The target was a type II toxin-antitoxin system RelE/ParE family toxin from Actinomycetota.

Target sequence: MGRGRGRIAQPLSVTRRVIIRPAAEQDITDAVDWYAGRAPEQIGRFLDELAAAVTRSAESPRLFRTVHREVRRAALRVFPYFVWFVLDDDADLVRVIAVTHYRRDPAVVRSRLEG

Starting minibinder: DLEKIIELAKEFGGYQNEDSLSERAQELIIEGFREIGLDEVADVYEKAAELYKNDPEAAMNYVIDELYENNDDEELFEKIDEIIVEGLKKFLNE

Predicted structure:
């Protein structure tokens, strides 16, 4: 009954664990650097939307259908970026493997699956 | 990790109050597309904003399907990026 909308996520994290792979961390750094040169005041909002997309991916990964093999894709709302992730059922875990602009060739993401 | 991303968002003044600010930013971006004559792009983003109210994933898939899938017009993609940035700057100046 007490499932209020005022939830503070930090005390009761029941979502899957998230691992952001080093290549995806570099993608995030590259995106932040791009906005730093164009709209530095939007870096906080970009990171906020990124965190929200990753959180949804961890909470309900199967709502994001696979687009190549086991890779799923979640879009940010305002920013033209995808979060690419794999659901690891064994470990109840989401692995973020890439964070790419909409126009980026998906072949980059596929190459990370082999690495 | 995810906690680090959330902490960085707060440090950069990320605005956790969320849907209404996103809607205003979207409106300014859509206006930006229309101002430079990209009316078809504006129409797609406008419909996506309406879809987002009930189904955020469908909204974003619609943008991808209409503008990005099977499209290699890199000049268009650069303009879209520029207008998104300009709309976000206008939003900040309001």
């Amino acid at each position: 009954m007490g499932r209020g909308r005022g939830r503070i996520a930090q005390p009761l994290s029941v979502t899957r664990r998230v691992i952001i792979r080093p290549a995806a961390e570099q993608d995030i750094t590259d995106a932040v650097d791009w906005y730093a040169g164009r709209a530095p005041e939007q870096i906080g909002r970009f990171l906020d939307e990124l965190a929200a997309a990753v959180t949804r991916s961890a909470e309900s990964p199967r709502l994001f259908r696979t687009v190549h093999r086991e890779v799923r894709r979640a879009a940010l709302r305002v920013f033209p970026y995808f979060v690419w992730f794999v659901l690891d059922d064994d470990a109840d875990l989401v692995r973020v493997i890439a964070v790419t602009h909409y126009r980026r060739d998906p072949a980059v993401v596929r190459s990370r699956l082999e690495g | 990790d995810l906690e680090k991303i959330i902490e960085l968002a707060k440090e950069f003044g990320g605005y956790q109050n969320e849907d209404s600010l996103s809607e205003r930013a979207q409106e300014l971006i859509i206006e930006g597309f229309r101002e430079i004559g990209l009316d078809e792009v504006a129409d797609v983003y406008e419909k996506a904003a309406e879809l987002y109210k009930n189904d955020p994933e469908a909204a974003m898939n619609y943008v991808i399907d209409e503008l990005y899938e099977n499209n290699d017009d890199e000049e268009l993609f650069e303009k879209i990026d520029e207008i998104i940035v300009e709309g976000l700057k206008k939003f900040l100046n309001e």

Nothing was measured in the lab: every structure and effect was a computational prediction.

The first variant changed binder Leu8 to Asp, Glu78 to Val and Ile84 to Phe. Leu8 had grazed target Leu47, Glu78 had formed a salt bridge with target Arg103, and Ile84 had rested on target Pro80. It ranked worse, so the starting design remained the current lead. The variant could not be placed reliably on the target, leaving the cause unclear.

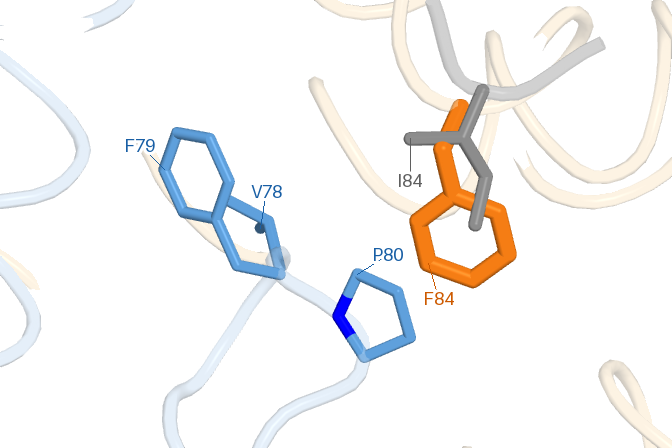
Ile84 to Phe, with the old side chain gray, the new one orange, and target Val78, Phe79 and Pro80 blue. The close-ups each come from a single predicted structure, whose polar contacts are dashed; the text goes by what most predictions agree on, which may be fewer bonds.

Next, binder Glu23 went to Asp, Val85 to Ile and Leu92 to Lys. The old residues had, respectively, brushed target Arg77 and contacted target Trp34 and Glu41. Predicted affinity rose, and all three changes were kept. Asp23 formed a salt bridge with Arg77, Ile85 reached target Tyr35 and Ala39 as well as Trp34, and Lys92 stayed against Glu41. Charge pairing and fuller hydrophobic coverage may both have helped.

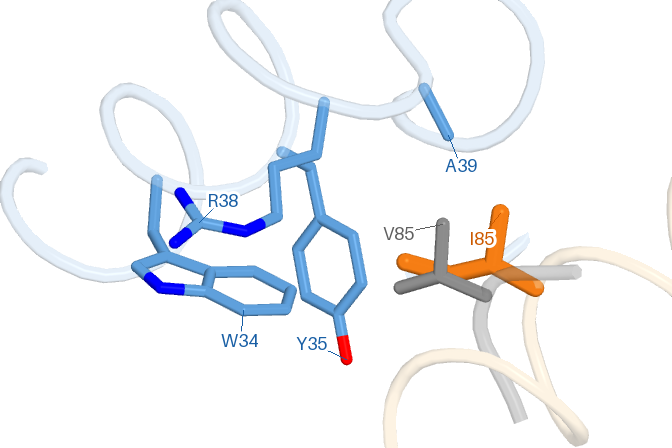
Val85 to Ile, beside target Trp34, Tyr35 and Ala39.

Gln16 to Leu and Gln26 to Met replaced binder residues with only glancing contacts, the former to target Asp48 and the latter to target Arg77 and Val78. The modelled interaction got stronger, making this the current lead. Leu16 lay against target Arg45 and Met26 against Val78, so nonpolar packing probably served better than the loosely engaged amides.

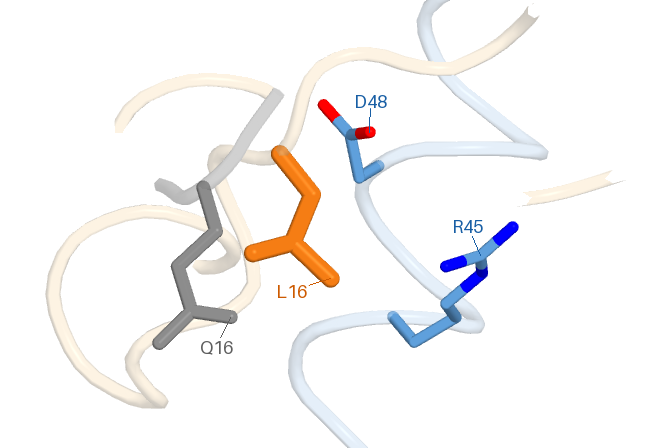
Gln16 to Leu, with target Arg45 and Asp48.

Binder Ile5, nestled among target Ile20, Ile28, Leu50 and Ala51, was changed to Thr, and Met26, on target Val78, to Ala. Predicted affinity fell sharply. Neither new residue held a stable contact, the binder shifted, and its Leu2 and Ala9 also lost packing. The smaller side chains likely left hydrophobic surface uncovered.

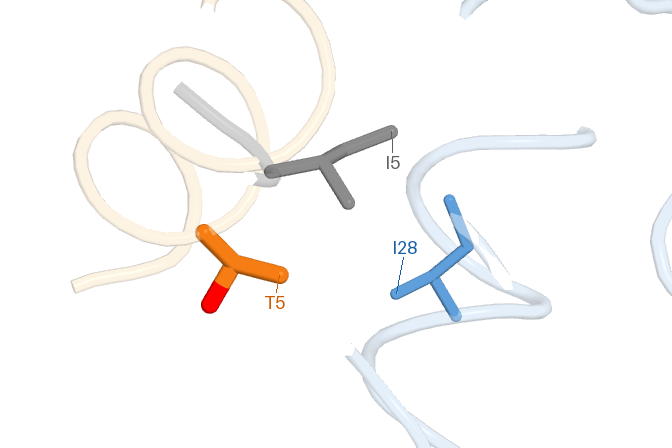
Ile5 to Thr near target Ile28, with the old binder overlaid on the new pose.

Binder Ile6, which only skimmed target Ala51, was changed alone to Met. This was predicted to be deleterious. Met6 settled onto Ala51, but binder Ile5 lost its hold on target Leu50 and Ala51, suggesting that the longer chain displaced a more useful neighbour.

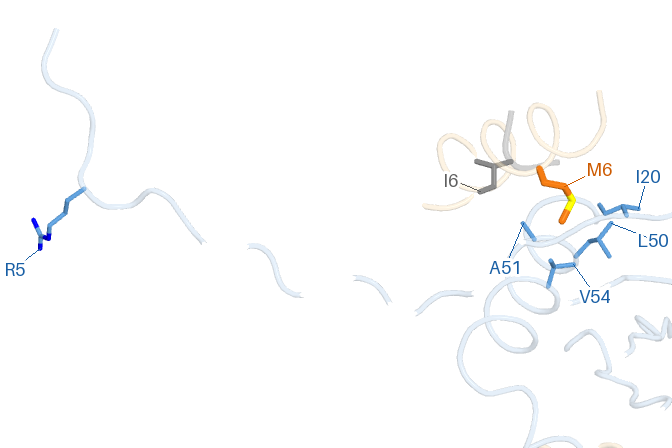
Ile6 to Met, with target Ile20, Leu50, Ala51 and Val54.

Gly14 to Lys was paired with Glu57 to Asn. The binder's loop glycine had lightly touched target Gly44, Arg45 and Asp48, while Glu57 had leaned on target Phe64. The variant ranked far worse. Asn57 kept that contact and Lys14 found no lasting partner, which hardly explained the drop. The loop may have needed glycine's backbone freedom.

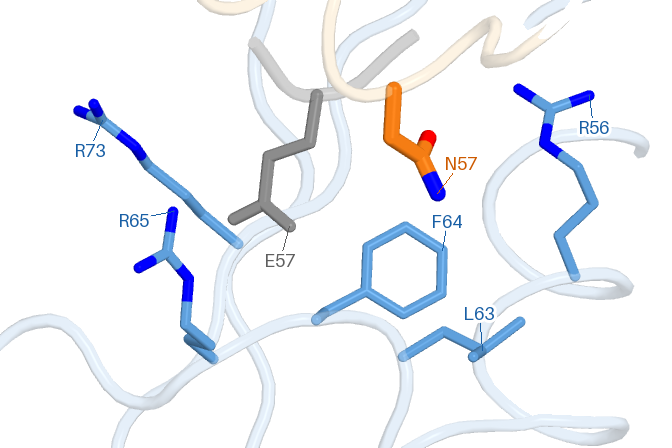
Glu57 to Asn, with target Phe64, Arg65 and Arg73.

Another variant took binder Glu3 to Asp and Glu74 to Lys. Glu3 had no regular partner, whereas Glu74 had formed a salt bridge with target Arg103. The modelled interaction got weaker. Neither new residue engaged the target, and binder Asn61 lost its hydrogen bond to target Arg73. Placing a positive charge near Arg103 was the likeliest cost.

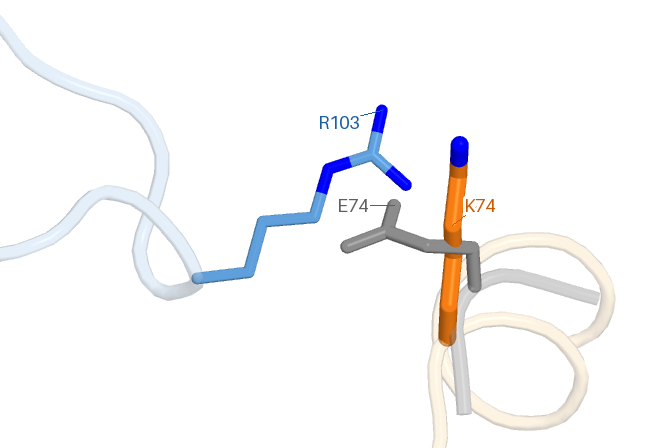
Glu74 to Lys, with target Arg103.

Binder Glu18, at the fringe of target Ala52 and Arg56, went to Asp, and Phe77, lying against target Arg103, to Leu. The pair was expected to reduce affinity greatly. Asp18 lost touch with the target and binder Asp81 came off target Trp34, although Leu77 still met Arg103. A flat ring may suit arginine's planar end better, but neither change was tested alone.

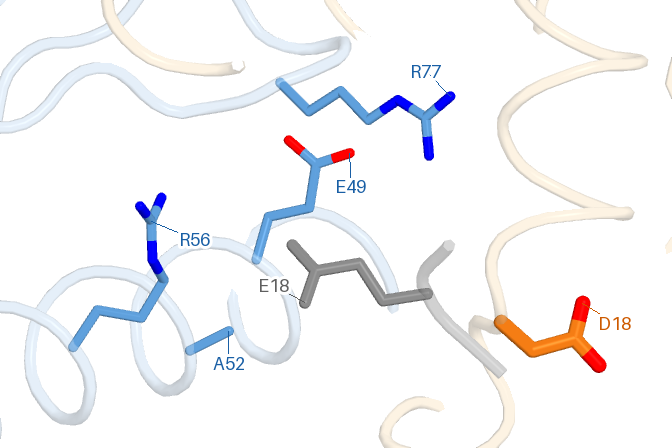
Glu18 to Asp, with target Ala52 and Arg56.

Ile64 to Tyr altered a binder residue that sat against target Phe82 and Tyr102. Predicted affinity rose, and the change joined the current lead. Tyr64 kept both contacts and added target Arg73, while binder Glu57 gained packing with target Ala74 and a hydrogen bond to the backbone of target Ala75. The larger aromatic side chain probably filled the site better and helped seat its helix.

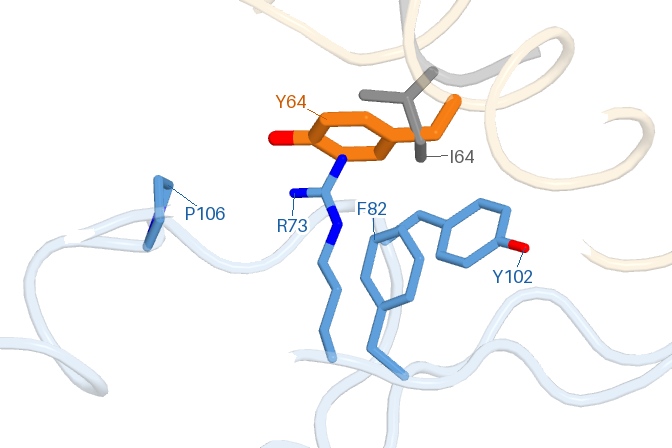
Ile64 to Tyr, among target Arg73, Phe82 and Tyr102.

Ile85 to Trp came with Leu88 to Ala. Binder Ile85 had covered target Trp34, Tyr35 and Ala39, and Leu88 had covered target Gln42, Val78 and Phe79. The modelled interaction got much weaker. Trp85 retained its partners and added target Arg38, but Ala88 scarcely reached Gln42. Losing the leucine's packing plausibly outweighed anything the tryptophan offered.

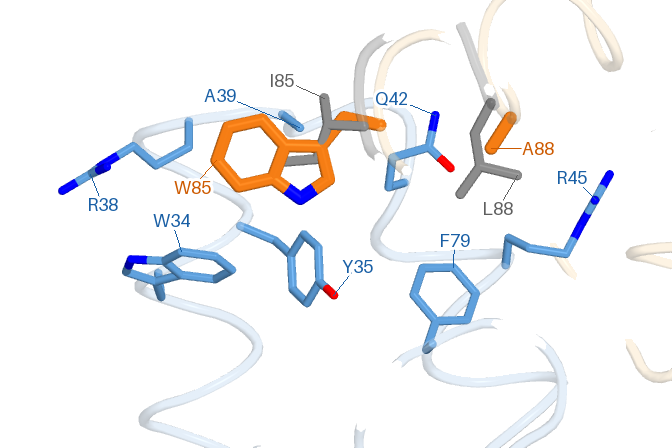
Ile85 to Trp and Leu88 to Ala, with target Trp34, Arg38, Gln42 and Phe79.

Binder Leu16 was then changed to Gln, Ile84 to Arg and Ile85 to Val. On the target, these had contacted Arg45, Pro80 and the Trp34 patch, respectively. The combination ranked far worse. Arg84 stayed on Pro80 and hydrogen-bonded to the backbone of target Val78, but Gln16 and Val85 made only faint contacts. The new bond apparently could not make up for thinner hydrophobic packing.

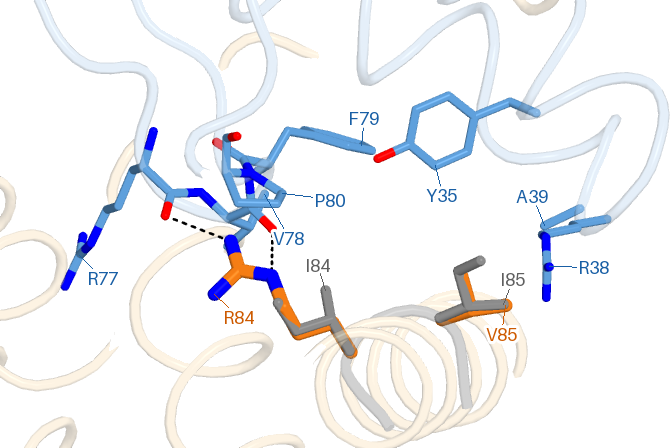
Ile85 to Val and Ile84 to Arg, with target Tyr35, Ala39, Val78 and Pro80.

Leu2 to Asn and Ile84 to Trp followed. Binder Leu2 had rested on target Ala51 and Val54, and Ile84 on target Pro80. Predicted affinity fell steeply. Asn2 merely grazed target Ile20, and Trp84 moved to target Val78. Other contacts rearranged, with binder Phe12 leaving target Ile43. Polarity at position 2, bulk at 84, or both may have been responsible.

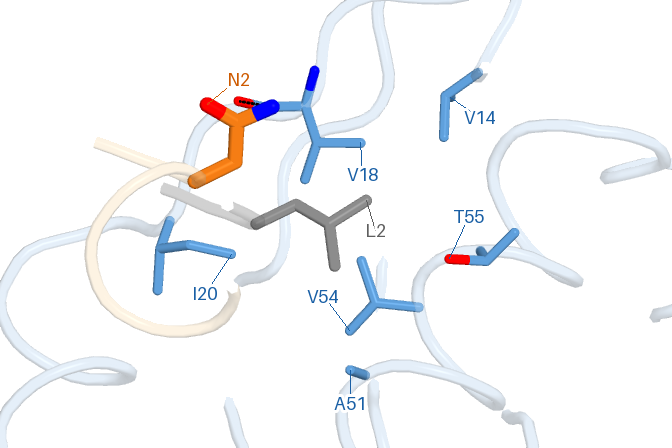
Leu2 to Asn, with target Ile20, Ala51 and Val54.

Binder Tyr15, which made a backbone hydrogen bond to target Asp48, was changed to Arg. The change was predicted to be neutral and was not kept. Arg15 made the same bond, presumably because it did not depend on the side chain.

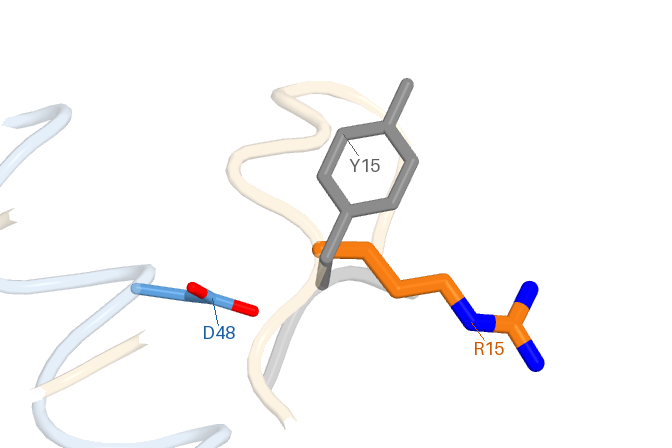
Tyr15 to Arg, with target Asp48.

Glu74 to Met and Phe77 to His altered the binder's salt bridge and ring contact with target Arg103. The variant ranked about the same, and the current lead stood. Both new residues lay against Arg103, and His77 also hydrogen-bonded to it. These contacts may have compensated for the missing charge pair.

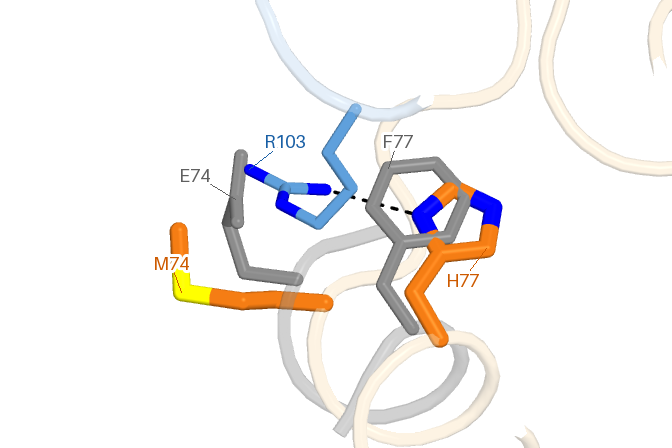
Phe77 to His and Glu74 to Met, with target Arg103.

Binder Glu3 went to Phe, Ile6 to Leu and Leu16 to Gly. Glu3 had lacked a partner, Ile6 had skimmed target Ala51, and Leu16 had lain on target Arg45. Predicted affinity held level, and none was carried forward. Leu6 pressed against Ala51, while Phe3 and Gly16 made no persistent contact. Either Leu16 was dispensable or the other changes offset its loss.

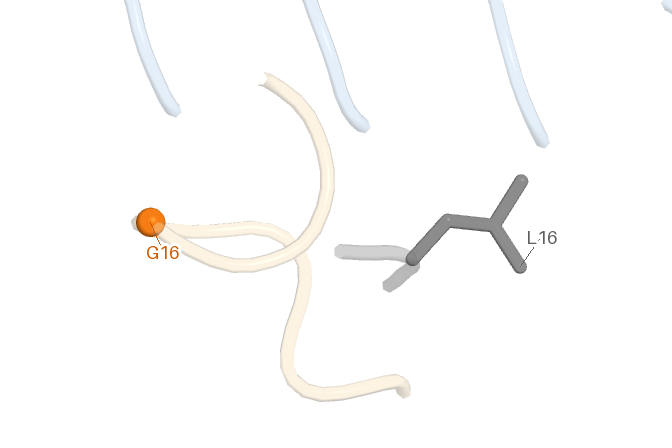
Leu16 to Gly, with the old binder overlaid on the new pose and no target residue near enough to draw.

Tyr64 to Phe was combined with Tyr68 to Gly. Binder Tyr64 had contacted target Arg73, Phe82 and Tyr102, and Tyr68 had spanned target Tyr102 and Arg103. This was predicted to be strongly deleterious. Phe64 preserved its contacts, but Gly68 hardly reached Tyr102, and binder Glu74 lost its salt bridge to Arg103. Position 68 was the likelier cause, since glycine removed a ring and tends to destabilize helices.

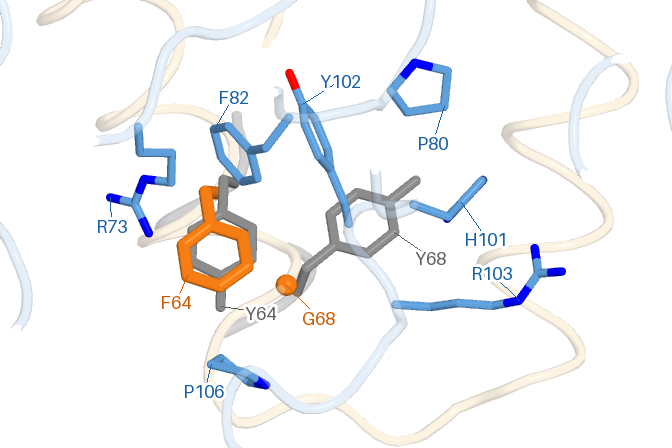
Tyr64 to Phe and Tyr68 to Gly, with target Arg73, Phe82, Tyr102 and Arg103.

The best design ranked far better than the start and had a confidently predicted interface. It carried Gln16 to Leu, Glu23 to Asp, Gln26 to Met, Ile64 to Tyr, Val85 to Ile and Leu92 to Lys.

Best design: DLEKIIELAKEFGGYLNEDSLSDRAMELIIEGFREIGLDEVADVYEKAAELYKNDPEAAMNYVYDELYENNDDEELFEKIDEIIIEGLKKFKNE

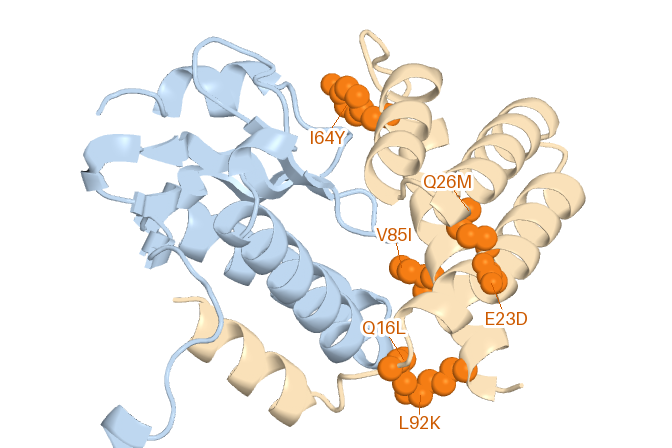
The whole complex, with the target pale blue, the binder pale orange and the changed side chains as orange spheres.

Overall, the predictions favored aliphatic binder residues on two target surfaces: Leu2 and Ile5 around target Ile20, Leu50, Ala51 and Val54, and Ile84, Ile85 and Leu88 across target Trp34, Tyr35 and the Val78 to Pro80 loop. They also favored rings at binder positions 64, 68 and 77 against target Arg73, Phe82, Tyr102 and Arg103, with binder Gly14 and Glu57 retained. They disfavored small or polar replacements at these packing sites, methionine at 6, lysine at 74 and larger residues at 84, although most of that evidence came from changes made together.